User: An arginine, long and positively charged, stands on a helical face of VapC, an archaeal tRNA(fMet)-specific endonuclease. What does an antibody Fv need to bind this target?

Target: MIRMVEVLVDTSFIIAMANIPIKGMDRLEVKLGRVEFLIPDVVVKELERIAIDAGVKRAREARAALQLIYDARFRSKARMIDITKVSDTEGKSAKEGKVGSKVDDLIVGYAESAGCYVATLDREMIRRLRGRCAGIITLQDDTLTIA

Starting design: VH: EVQLQESGPSLVKPSQTLSLTCSVTGDDVADDIWSWIRKFPGNKLEYMGYIDDDDDRNYHPSLKSRISITRDTSKNQYYLQLNSVTTEDTATYYCARFQLEYWGQGTSVTVSS VL: DIVLTQSPATLSVTPGDSVSLSCRASQSVVIFLHWYQQKSHESPRLLIKYTSSLESGIPSRFSGSGSGTDFTLSINSVETEDFGMYFCQQDFSNPFTFGGGTKLEIK

Predicted complex (target, then binder):
């Protein structure tokens, strides 16, 4: 039986995947097992916002990430999930419609609760996640590495 | 405040090159994405292509071999050149700024011998 | 190419009626679906961008909804100036494409 490993992605990682020819997936899967990417709905909404509101270059990068998410070949290795329903944390401050300002907090909370891997390029996210999830996947240049 | 105006011939013979100019006021042609769209008889719209702020071009695949979009920032104009036209290129041609909130008035071009 | 199929091709109504125009995409365009009006001898006019965002200066009787592959333009209480052609357009994937249009005409 092939071991399956769930990897939660943040916005920084999915943008990189869409805009850089990523290397090292085979070696990563030899080490960890078959990877299934988990794409948070809040990350998709953040990408939509960037594609509408950001400067030309950043908006194009976000659109490329959305195109990757909806590509049939990528979808065979990925699924979208709703991470806002993981906990009954404090309802007031979390529910005030500031999803973009709380996306990182939701990712950390879900990963800690579910015990999954997290893929991110953000050094602050790496720092927050150490010892709180199954592991952290990042990039060194264009190559996947475990942080 | 952004205004676009097409100019060029209204009649072109088959096999010749169609050349159109879009004059822009109220915006800088160097800084945005500028498009050409055409409307055929029968109300079918076709997005022909664009030139972006990095001088990259994106063209409809069916036109790629014979279309060129260029700009002249000193005149604040951008241009359409369509080679080897046929009667099937008869249409109203529009210039428009990307996201298509600003359109020119359109110029009717007939391809006929 | 993403094909946008608009229906109905023609919609005959009396001023004051409320109507809905359909646009169906052959594959997902997420929210990158826009609506235009074109009256006789005029250039297209942007009504709705990004599925549901009303363009400045457009009357509030116009609204848009949908996502992915199924989109609707709604006009609440059609006025005489609303008659003309309506087009949907996607800018999610190159080549960018338009729908075939819906003609809104007086009954």
């Amino acid at each position: 039986m092939i071991r399956m490993v769930e990897v939660l992605v943040d916005t920084s990682f999915i943008i990189a995947m869409a805009n850089i020819p990523i290397k090292g997936m085979d070696r990563l899967e030899v080490k960890l097992g078959r990877v299934e990417f988990l794409i948070p709905d809040v990350v998709v909404k953040e990408l939509e916002r960037i594609a509408i509101d950001a400067g030309v270059k950043r908006a194009r990068e976000a659109r490329a990430a959305l195109q990757l998410i909806y590509d049939a070949r990528f979808r065979s290795k990925a699924r979208m999930i709703d991470i806002t329903k993981v906990s009954d944390t404090e309802g007031k401050s979390a529910k005030e419609g500031k999803v973009g300002s709380k996306v990182d907090d939701l990712i950390v909370g879900y990963a800690e609760s579910a015990g999954c891997y997290v893929a991110t390029l953000d050094r602050e996210m790496i720092r927050r996640l150490r010892g709180r999830c199954a592991g952290i996947i990042t990039l060194q240049d264009d190559t996947l590495t475990i942080a | 405040e952004v205004q676009l105006q097409e100019s060029g011939p209204s009649l072109v013979k088959p096999s010749q090159t169609l050349s159109l100019t879009c004059s822009v006021t109220g915006d800088d042609v160097a800084d945005d994405i500028w498009s050409w769209i055409r409307k055929f008889p029968g109300n079918k719209l076709e997005y022909m292509g664009y030139i972006d702020d990095d001088d990259d071009r994106n063209y409809h695949p069916s036109l790629k071999s014979r279309i060129s979009i260029t700009r002249d920032t000193s005149k604040n104009q951008y241009y359409l050149q369509l080679n080897s036209v046929t009667t099937e290129d008869t249409a109203t041609y529009y210039c428009a700024r990307f996201q298509l909130e600003y359109w020119g008035q359109g110029t009717s071009v007939t391809v006929s011998s | 190419d993403i094909v946008l199929t608009q229906s109905p091709a023609t919609l005959s109504v009396t001023p004051g009626d409320s109507v809905s125009l359909s646009c169906r995409a052959s594959q997902s365009v997420v929210i990158f679906l826009h609506w235009y009006q074109q009256k006789s001898h005029e250039s297209p006019r942007l009504l709705i961008k990004y599925t549901s965002s009303l363009e400045s200066g457009i009357p509030s009787r116009f609204s848009g909804s949908g996502s992915g592959t199924d989109f609707t333009l709604s006009i609440n209480s059609v006025e005489t100036e609303d008659f003309g052609m309506y087009f949907c357009q996607q800018d999610f994937s190159n080549p960018f494409t338009f729908g075939g249009g819906t003609k809104l005409e007086i009954k």

Model: All structures and outcomes here are computed predictions, not laboratory measurements. The starting design has no reliable placement on the target. Binder residues are marked heavy or light and numbered sequentially along each chain.

User: Is light serine 28 to glycine, with light phenylalanine 92 to serine, expected to increase affinity?

Model: No, a decrease is expected, so the starting design stays. Neither has a dependable pose, so contacts cannot explain it.

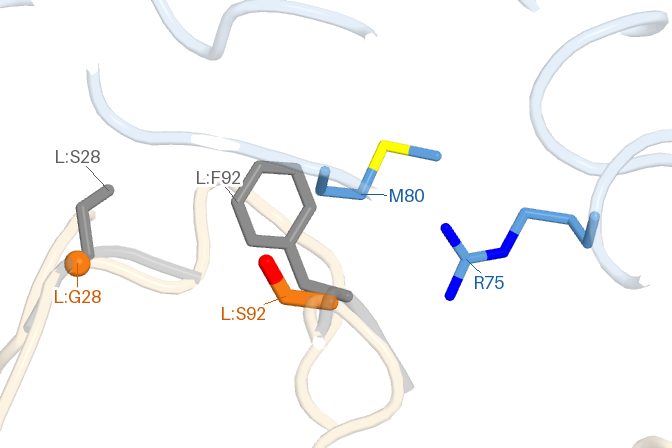
Light serine 28 to glycine and phenylalanine 92 to serine near target Arg75 and Met80, old binder overlaid on the new pose, with old side chains gray, new ones orange and target residues blue. Only one of the repeated predictions is pictured each time, with dashes for its possible hydrogen bonds; the description keeps to bonds found in a majority of the models.

User: Is the mutant with light valine 30 to histidine and serine 93 to arginine a downgrade?

Model: Yes, a predicted downgrade, and it is dropped. Its placement remains too uncertain to suggest why.

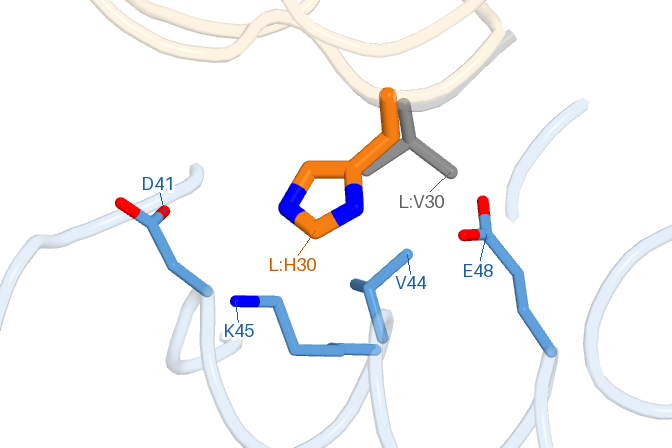
Light valine 30 to histidine near target Asp41, Val44, Lys45 and Glu48, old binder overlaid on the new pose.

User: Rate heavy isoleucine 33 to glutamate with light proline 95 to leucine.

Model: Most likely beneficial, by prediction, and both are kept. A definite pose emerges, with heavy Glu33 against target Val56. Light Leu95 makes no lasting contact, though replacing proline may reshape CDR-L3. Either mutation could be responsible.

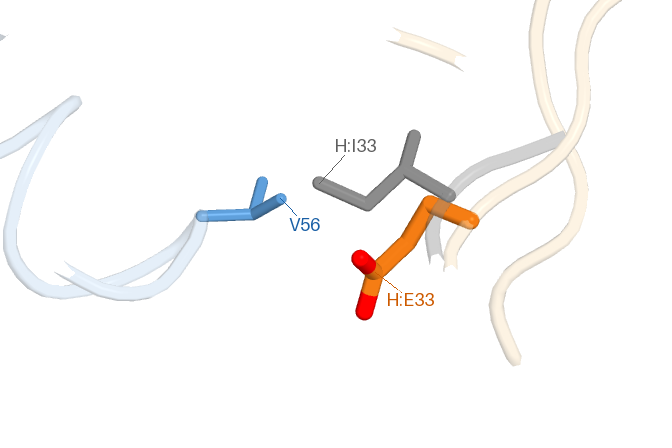
Heavy isoleucine 33 to glutamate near target Val56, old binder overlaid on the new pose.

User: Predict how light phenylalanine 32 to methionine and tyrosine 50 to arginine affect complex formation.

Model: It is predicted to be strongly disfavoured, so neither is kept. In the best design so far, light Phe32 rests on target Ala51 and Leu66, and light Tyr50 on target Ile52. The mutant loses its defined pose, suggesting that this hydrophobic patch prefers rings to flexible or charged side chains.

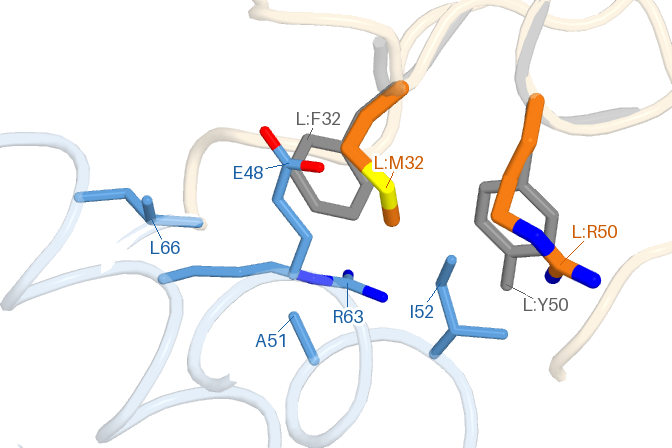
Light phenylalanine 32 to methionine and tyrosine 50 to arginine, overlaid on the earlier pose near target Ala51, Ile52 and Leu66.

User: Which way does affinity move with heavy tyrosine 50 to aspartate and light serine 93 to isoleucine?

Model: Sharply downward in the prediction, and both are discarded. Heavy Tyr50 hydrogen-bonds to target Arg60, while light Ser93 grazes target Gln67. The mutant cannot be placed reliably. Aspartate may be too short to replace that bond, though isoleucine could also contribute.

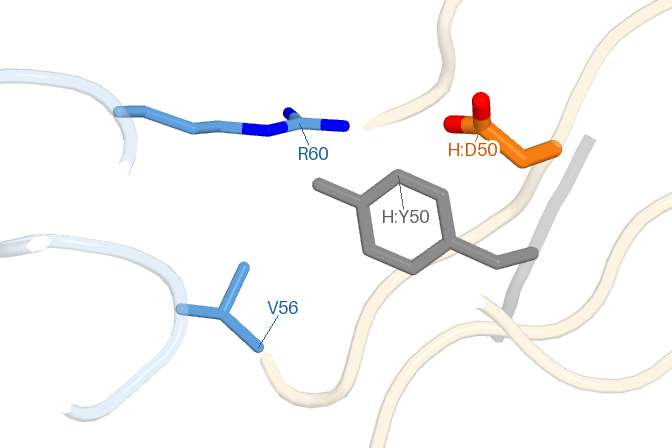
Heavy tyrosine 50 to aspartate near target Val56 and Arg60.

User: Tell me whether heavy aspartate 52 to serine, with light tyrosine 50 to arginine and serine 93 to threonine, affects binding.

Model: It seems to: predicted binding weakens greatly, and none is kept. Heavy Asp52 and light Ser93 only brush target Arg60 and Gln67, respectively, whereas light Tyr50 lies against target Ile52. The pose again becomes uncertain with light Arg50, making it a suspect, though it is not isolated.

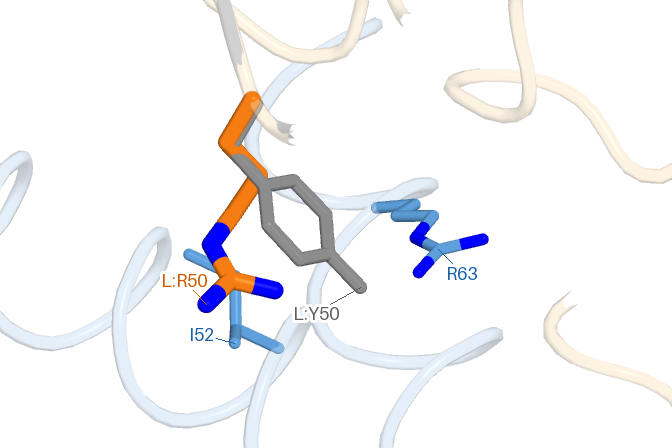
Light tyrosine 50 to arginine, overlaid on the earlier pose near target Ile52 and Arg63.

User: Is light phenylalanine 92 to leucine expected to increase affinity?

Model: Yes, an increase is expected, and it is carried forward. The backbone hydrogen bond and packing with target Gln67 persist, while the other contact shifts from target Leu66 to Arg63. The smaller, branched leucine probably fits better between those long side chains.

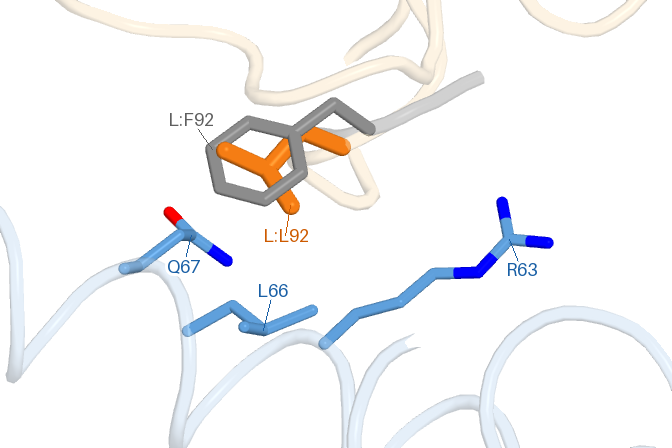
Light phenylalanine 92 to leucine near target Arg63, Leu66 and Gln67.

User: Should heavy aspartate 52 to glycine, with light aspartate 91 to phenylalanine and serine 93 to arginine, count as a downgrade?

Model: Yes, a large predicted downgrade, so it is dropped. Beforehand, light Asp91 holds target Arg63 by a salt bridge and a backbone hydrogen bond, light Ser93 skims target Gln67, and heavy Asp52 has no consistent partner. Afterwards, no clear pose remains. Removing two acids and adding arginine plausibly suits this positive surface poorly.

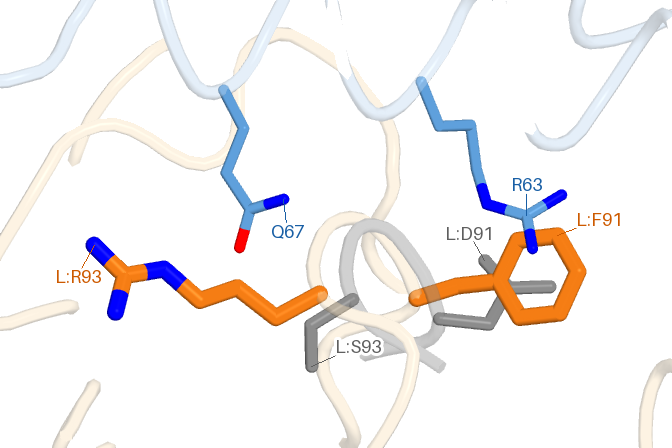
Light aspartate 91 to phenylalanine and serine 93 to arginine near target Arg63 and Gln67.

User: Rate heavy aspartate 28 to serine.

Model: Most likely neutral, by prediction, and it is not adopted. Neither side chain engages the target consistently. Light Asn94 gains contact with target Arg60, without evident benefit.

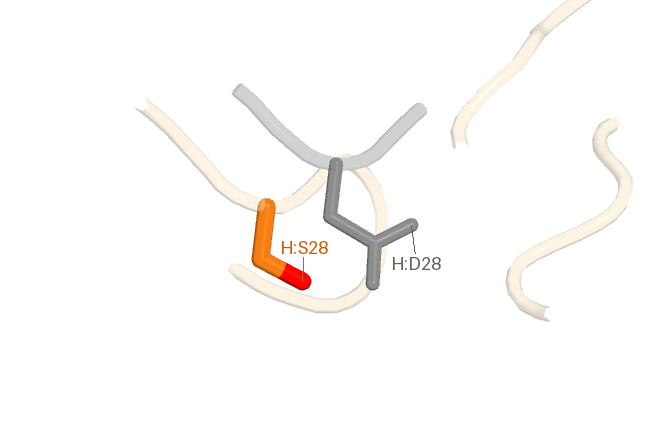
Heavy aspartate 28 to serine, with no target residue close enough to draw.

User: Predict the effect of heavy glutamine 99 to proline and light serine 93 to alanine on complex formation.

Model: It is predicted to be favoured, and both stay. Heavy position 99 still lacks a stable contact, and light position 93 still just grazes target Gln67. However, heavy Phe98 now leans on target Arg63. Proline might steady CDR-H3 and position that ring, but the mutations' effects cannot be separated.

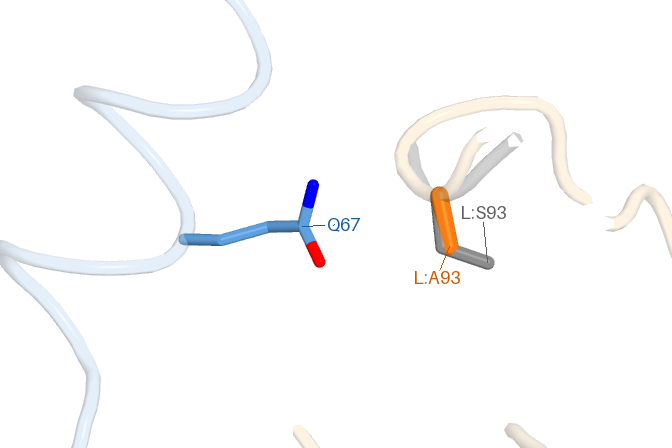
Light serine 93 to alanine near target Gln67.

User: Where does affinity go with heavy arginine 57 to threonine, plus light isoleucine 31 to lysine and asparagine 94 to glutamine?

Model: Upward, as modelled, and all three are kept. Light Lys31 preserves isoleucine's packing against target Glu48 and adds a salt bridge. Light Gln94 trades asparagine's packing and hydrogen bond with target Arg60 for a backbone hydrogen bond. Heavy position 57 has no regular contact either way. Elsewhere, heavy Asp54 pairs with target Lys57, and light Phe32 reaches target Ile52. Better charge matching may explain the gain.

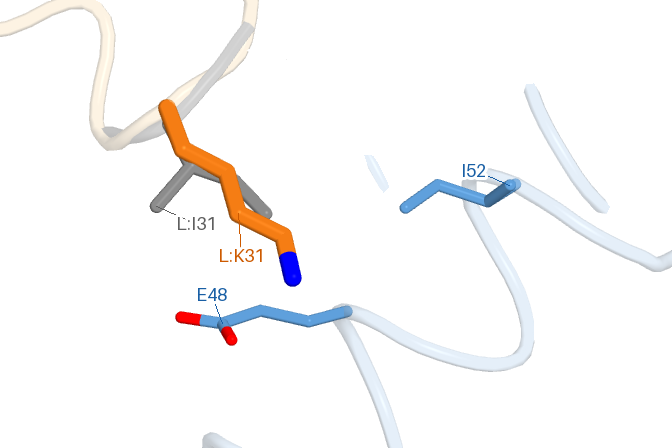
Light isoleucine 31 to lysine near target Glu48 and Ile52.

User: Do light lysine 31 to asparagine and tyrosine 50 to glutamate affect binding?

Model: They seem to: predicted binding weakens greatly, so both are rejected. Light Asn31 loses the packing and salt bridge with target Glu48. Light Glu50 still meets target Ile52 but lacks tyrosine's hydrogen bond to target Arg63. Either loss could matter.

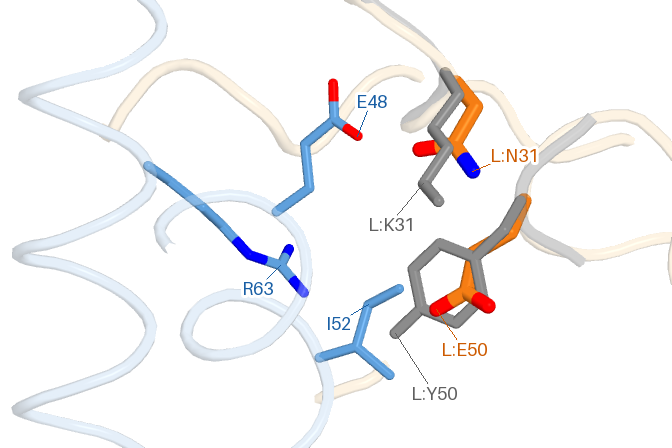
Light lysine 31 to asparagine and tyrosine 50 to glutamate near target Glu48, Ile52 and Arg63.

User: Are heavy aspartate 32 to tyrosine and light threonine 51 to alanine expected to raise affinity?

Model: No, essentially no change is expected, and neither is kept. Heavy position 32 only skims target Val56 either way, and light position 51 remains unengaged. Heavy Glu33 loses contact with target Val56 at no apparent cost.

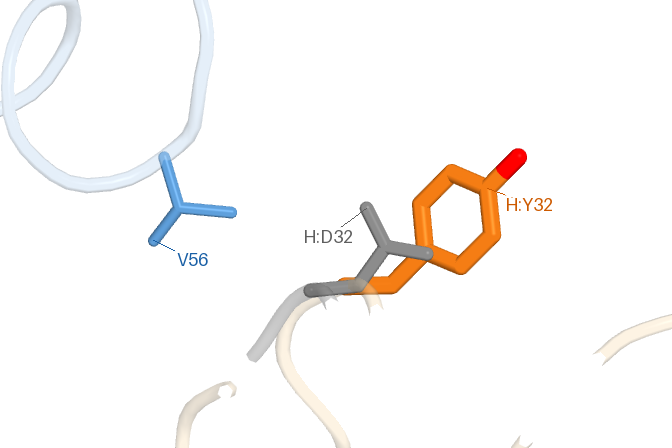
Heavy aspartate 32 to tyrosine near target Val56.

User: Is the mutant with heavy leucine 100 to phenylalanine, plus light aspartate 91 to isoleucine and glutamine 94 to glutamate, a downgrade?

Model: No, a predicted upgrade, and it becomes the best design so far. Light Ile91 gives up aspartate's bonds to target Arg63, but light Glu94 replaces a backbone hydrogen bond to target Arg60 with salt bridges to both arginines. Heavy position 100 remains without a firm contact.

Heavy Tyr50 and Asp52 also gain bonds to target Arg60, and heavy Asp53 replaces heavy Glu33 against target Val56. Light Phe32 and Phe96 slip off target Arg63 and Arg60, respectively. The acid may be better placed at light position 94, although no mutant isolates it.

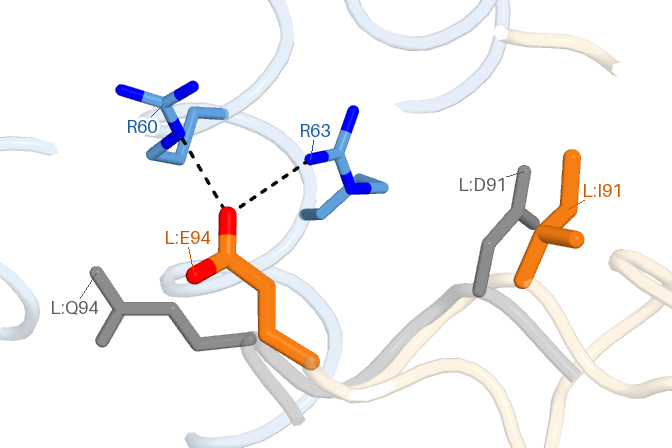
Light glutamine 94 to glutamate and aspartate 91 to isoleucine near target Arg60 and Arg63.

User: Rate heavy aspartate 32 to leucine and aspartate 56 to leucine, with light phenylalanine 96 to aspartate.

Model: Most likely harmful, by prediction, so none stays. Heavy Leu56 forfeits a salt bridge to target Lys57 and merely brushes target Arg60. Light Asp96 loses the ring's contact with target Arg63, while heavy position 32 still grazes target Val56. Light Glu94's bridge to target Arg63 and heavy Asp54's contact with target Lys57 also go. An acid's position apparently matters as well as its charge.

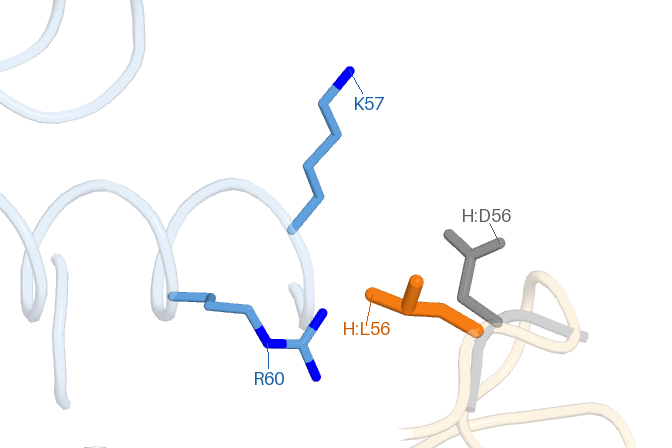
Heavy aspartate 56 to leucine near target Lys57 and Arg60.

User: Predict what heavy aspartate 53 to glutamate and phenylalanine 98 to tyrosine do to complex formation.

Model: They are predicted to leave it about the same, and are not retained. Heavy Tyr98 turns a glancing contact with target Arg63 into packing and a hydrogen bond, and light Leu92 gains a backbone bond to that arginine. Heavy Glu53 leaves target Val56 and just reaches target Lys57, while heavy Glu33 returns to the valine. The contacts do not explain why no gain follows.

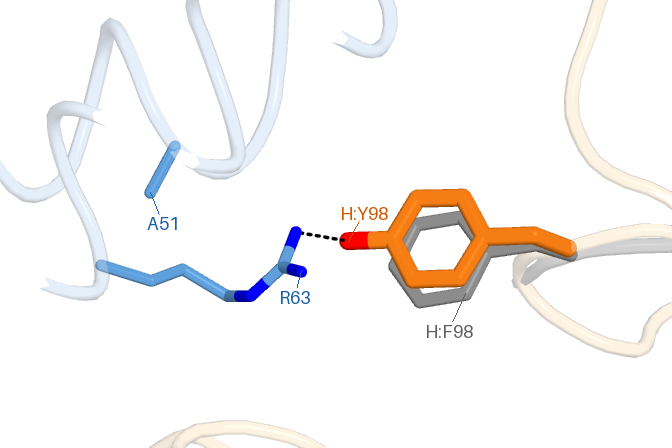
Heavy phenylalanine 98 to tyrosine near target Ala51 and Arg63.

User: Which design is best overall?

Model: The best is this one: VH: EVQLQESGPSLVKPSQTLSLTCSVTGDDVADDEWSWIRKFPGNKLEYMGYIDDDDDTNYHPSLKSRISITRDTSKNQYYLQLNSVTTEDTATYYCARFPFEYWGQGTSVTVSS VL: DIVLTQSPATLSVTPGDSVSLSCRASQSVVKFLHWYQQKSHESPRLLIKYTSSLESGIPSRFSGSGSGTDFTLSINSVETEDFGMYFCQQILAELFTFGGGTKLEIK

It is predicted to bind far better than the start, with a confidently modelled interface. It carries heavy Glu33, Thr57, Pro99 and Phe100, and light Lys31, Ile91, Leu92, Ala93, Glu94 and Leu95.

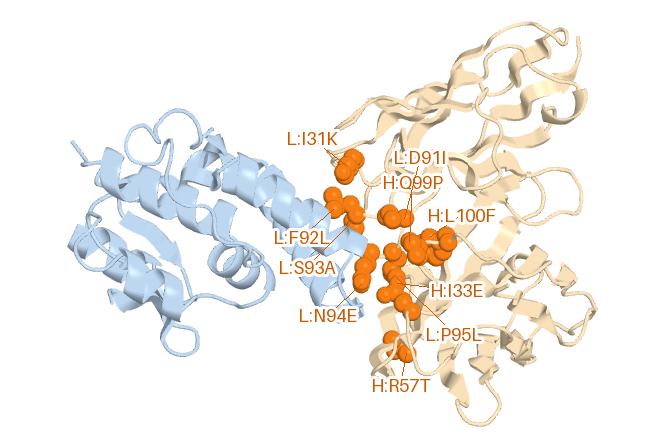
The final complex, target pale blue and binder pale orange, with side chains that differ from the start as orange spheres.

User: What does this target want from a binder?

Model: The predictions favour acids facing its basic residues: heavy Glu33 and Asp52 at target Arg60, heavy Asp52 and Asp56 at target Lys57, and light Glu94 spanning target Arg60 and Arg63. Heavy Tyr50 adds a hydrogen bond to target Arg60. Target Glu48 calls for a positive partner, supplied by light Lys31.

They also favour hydrophobic cover: aromatic light Phe32 over target Ala51, Ile52 and Leu66, light Tyr50 on target Ile52, light Phe96 against target Arg63, and the smaller light Leu92 among target Arg63, Leu66 and Gln67.

They disfavour replacing those rings with charged or flexible side chains, or removing a salt bridge without providing another. Most of these lessons come from combined mutations, so they remain inferences.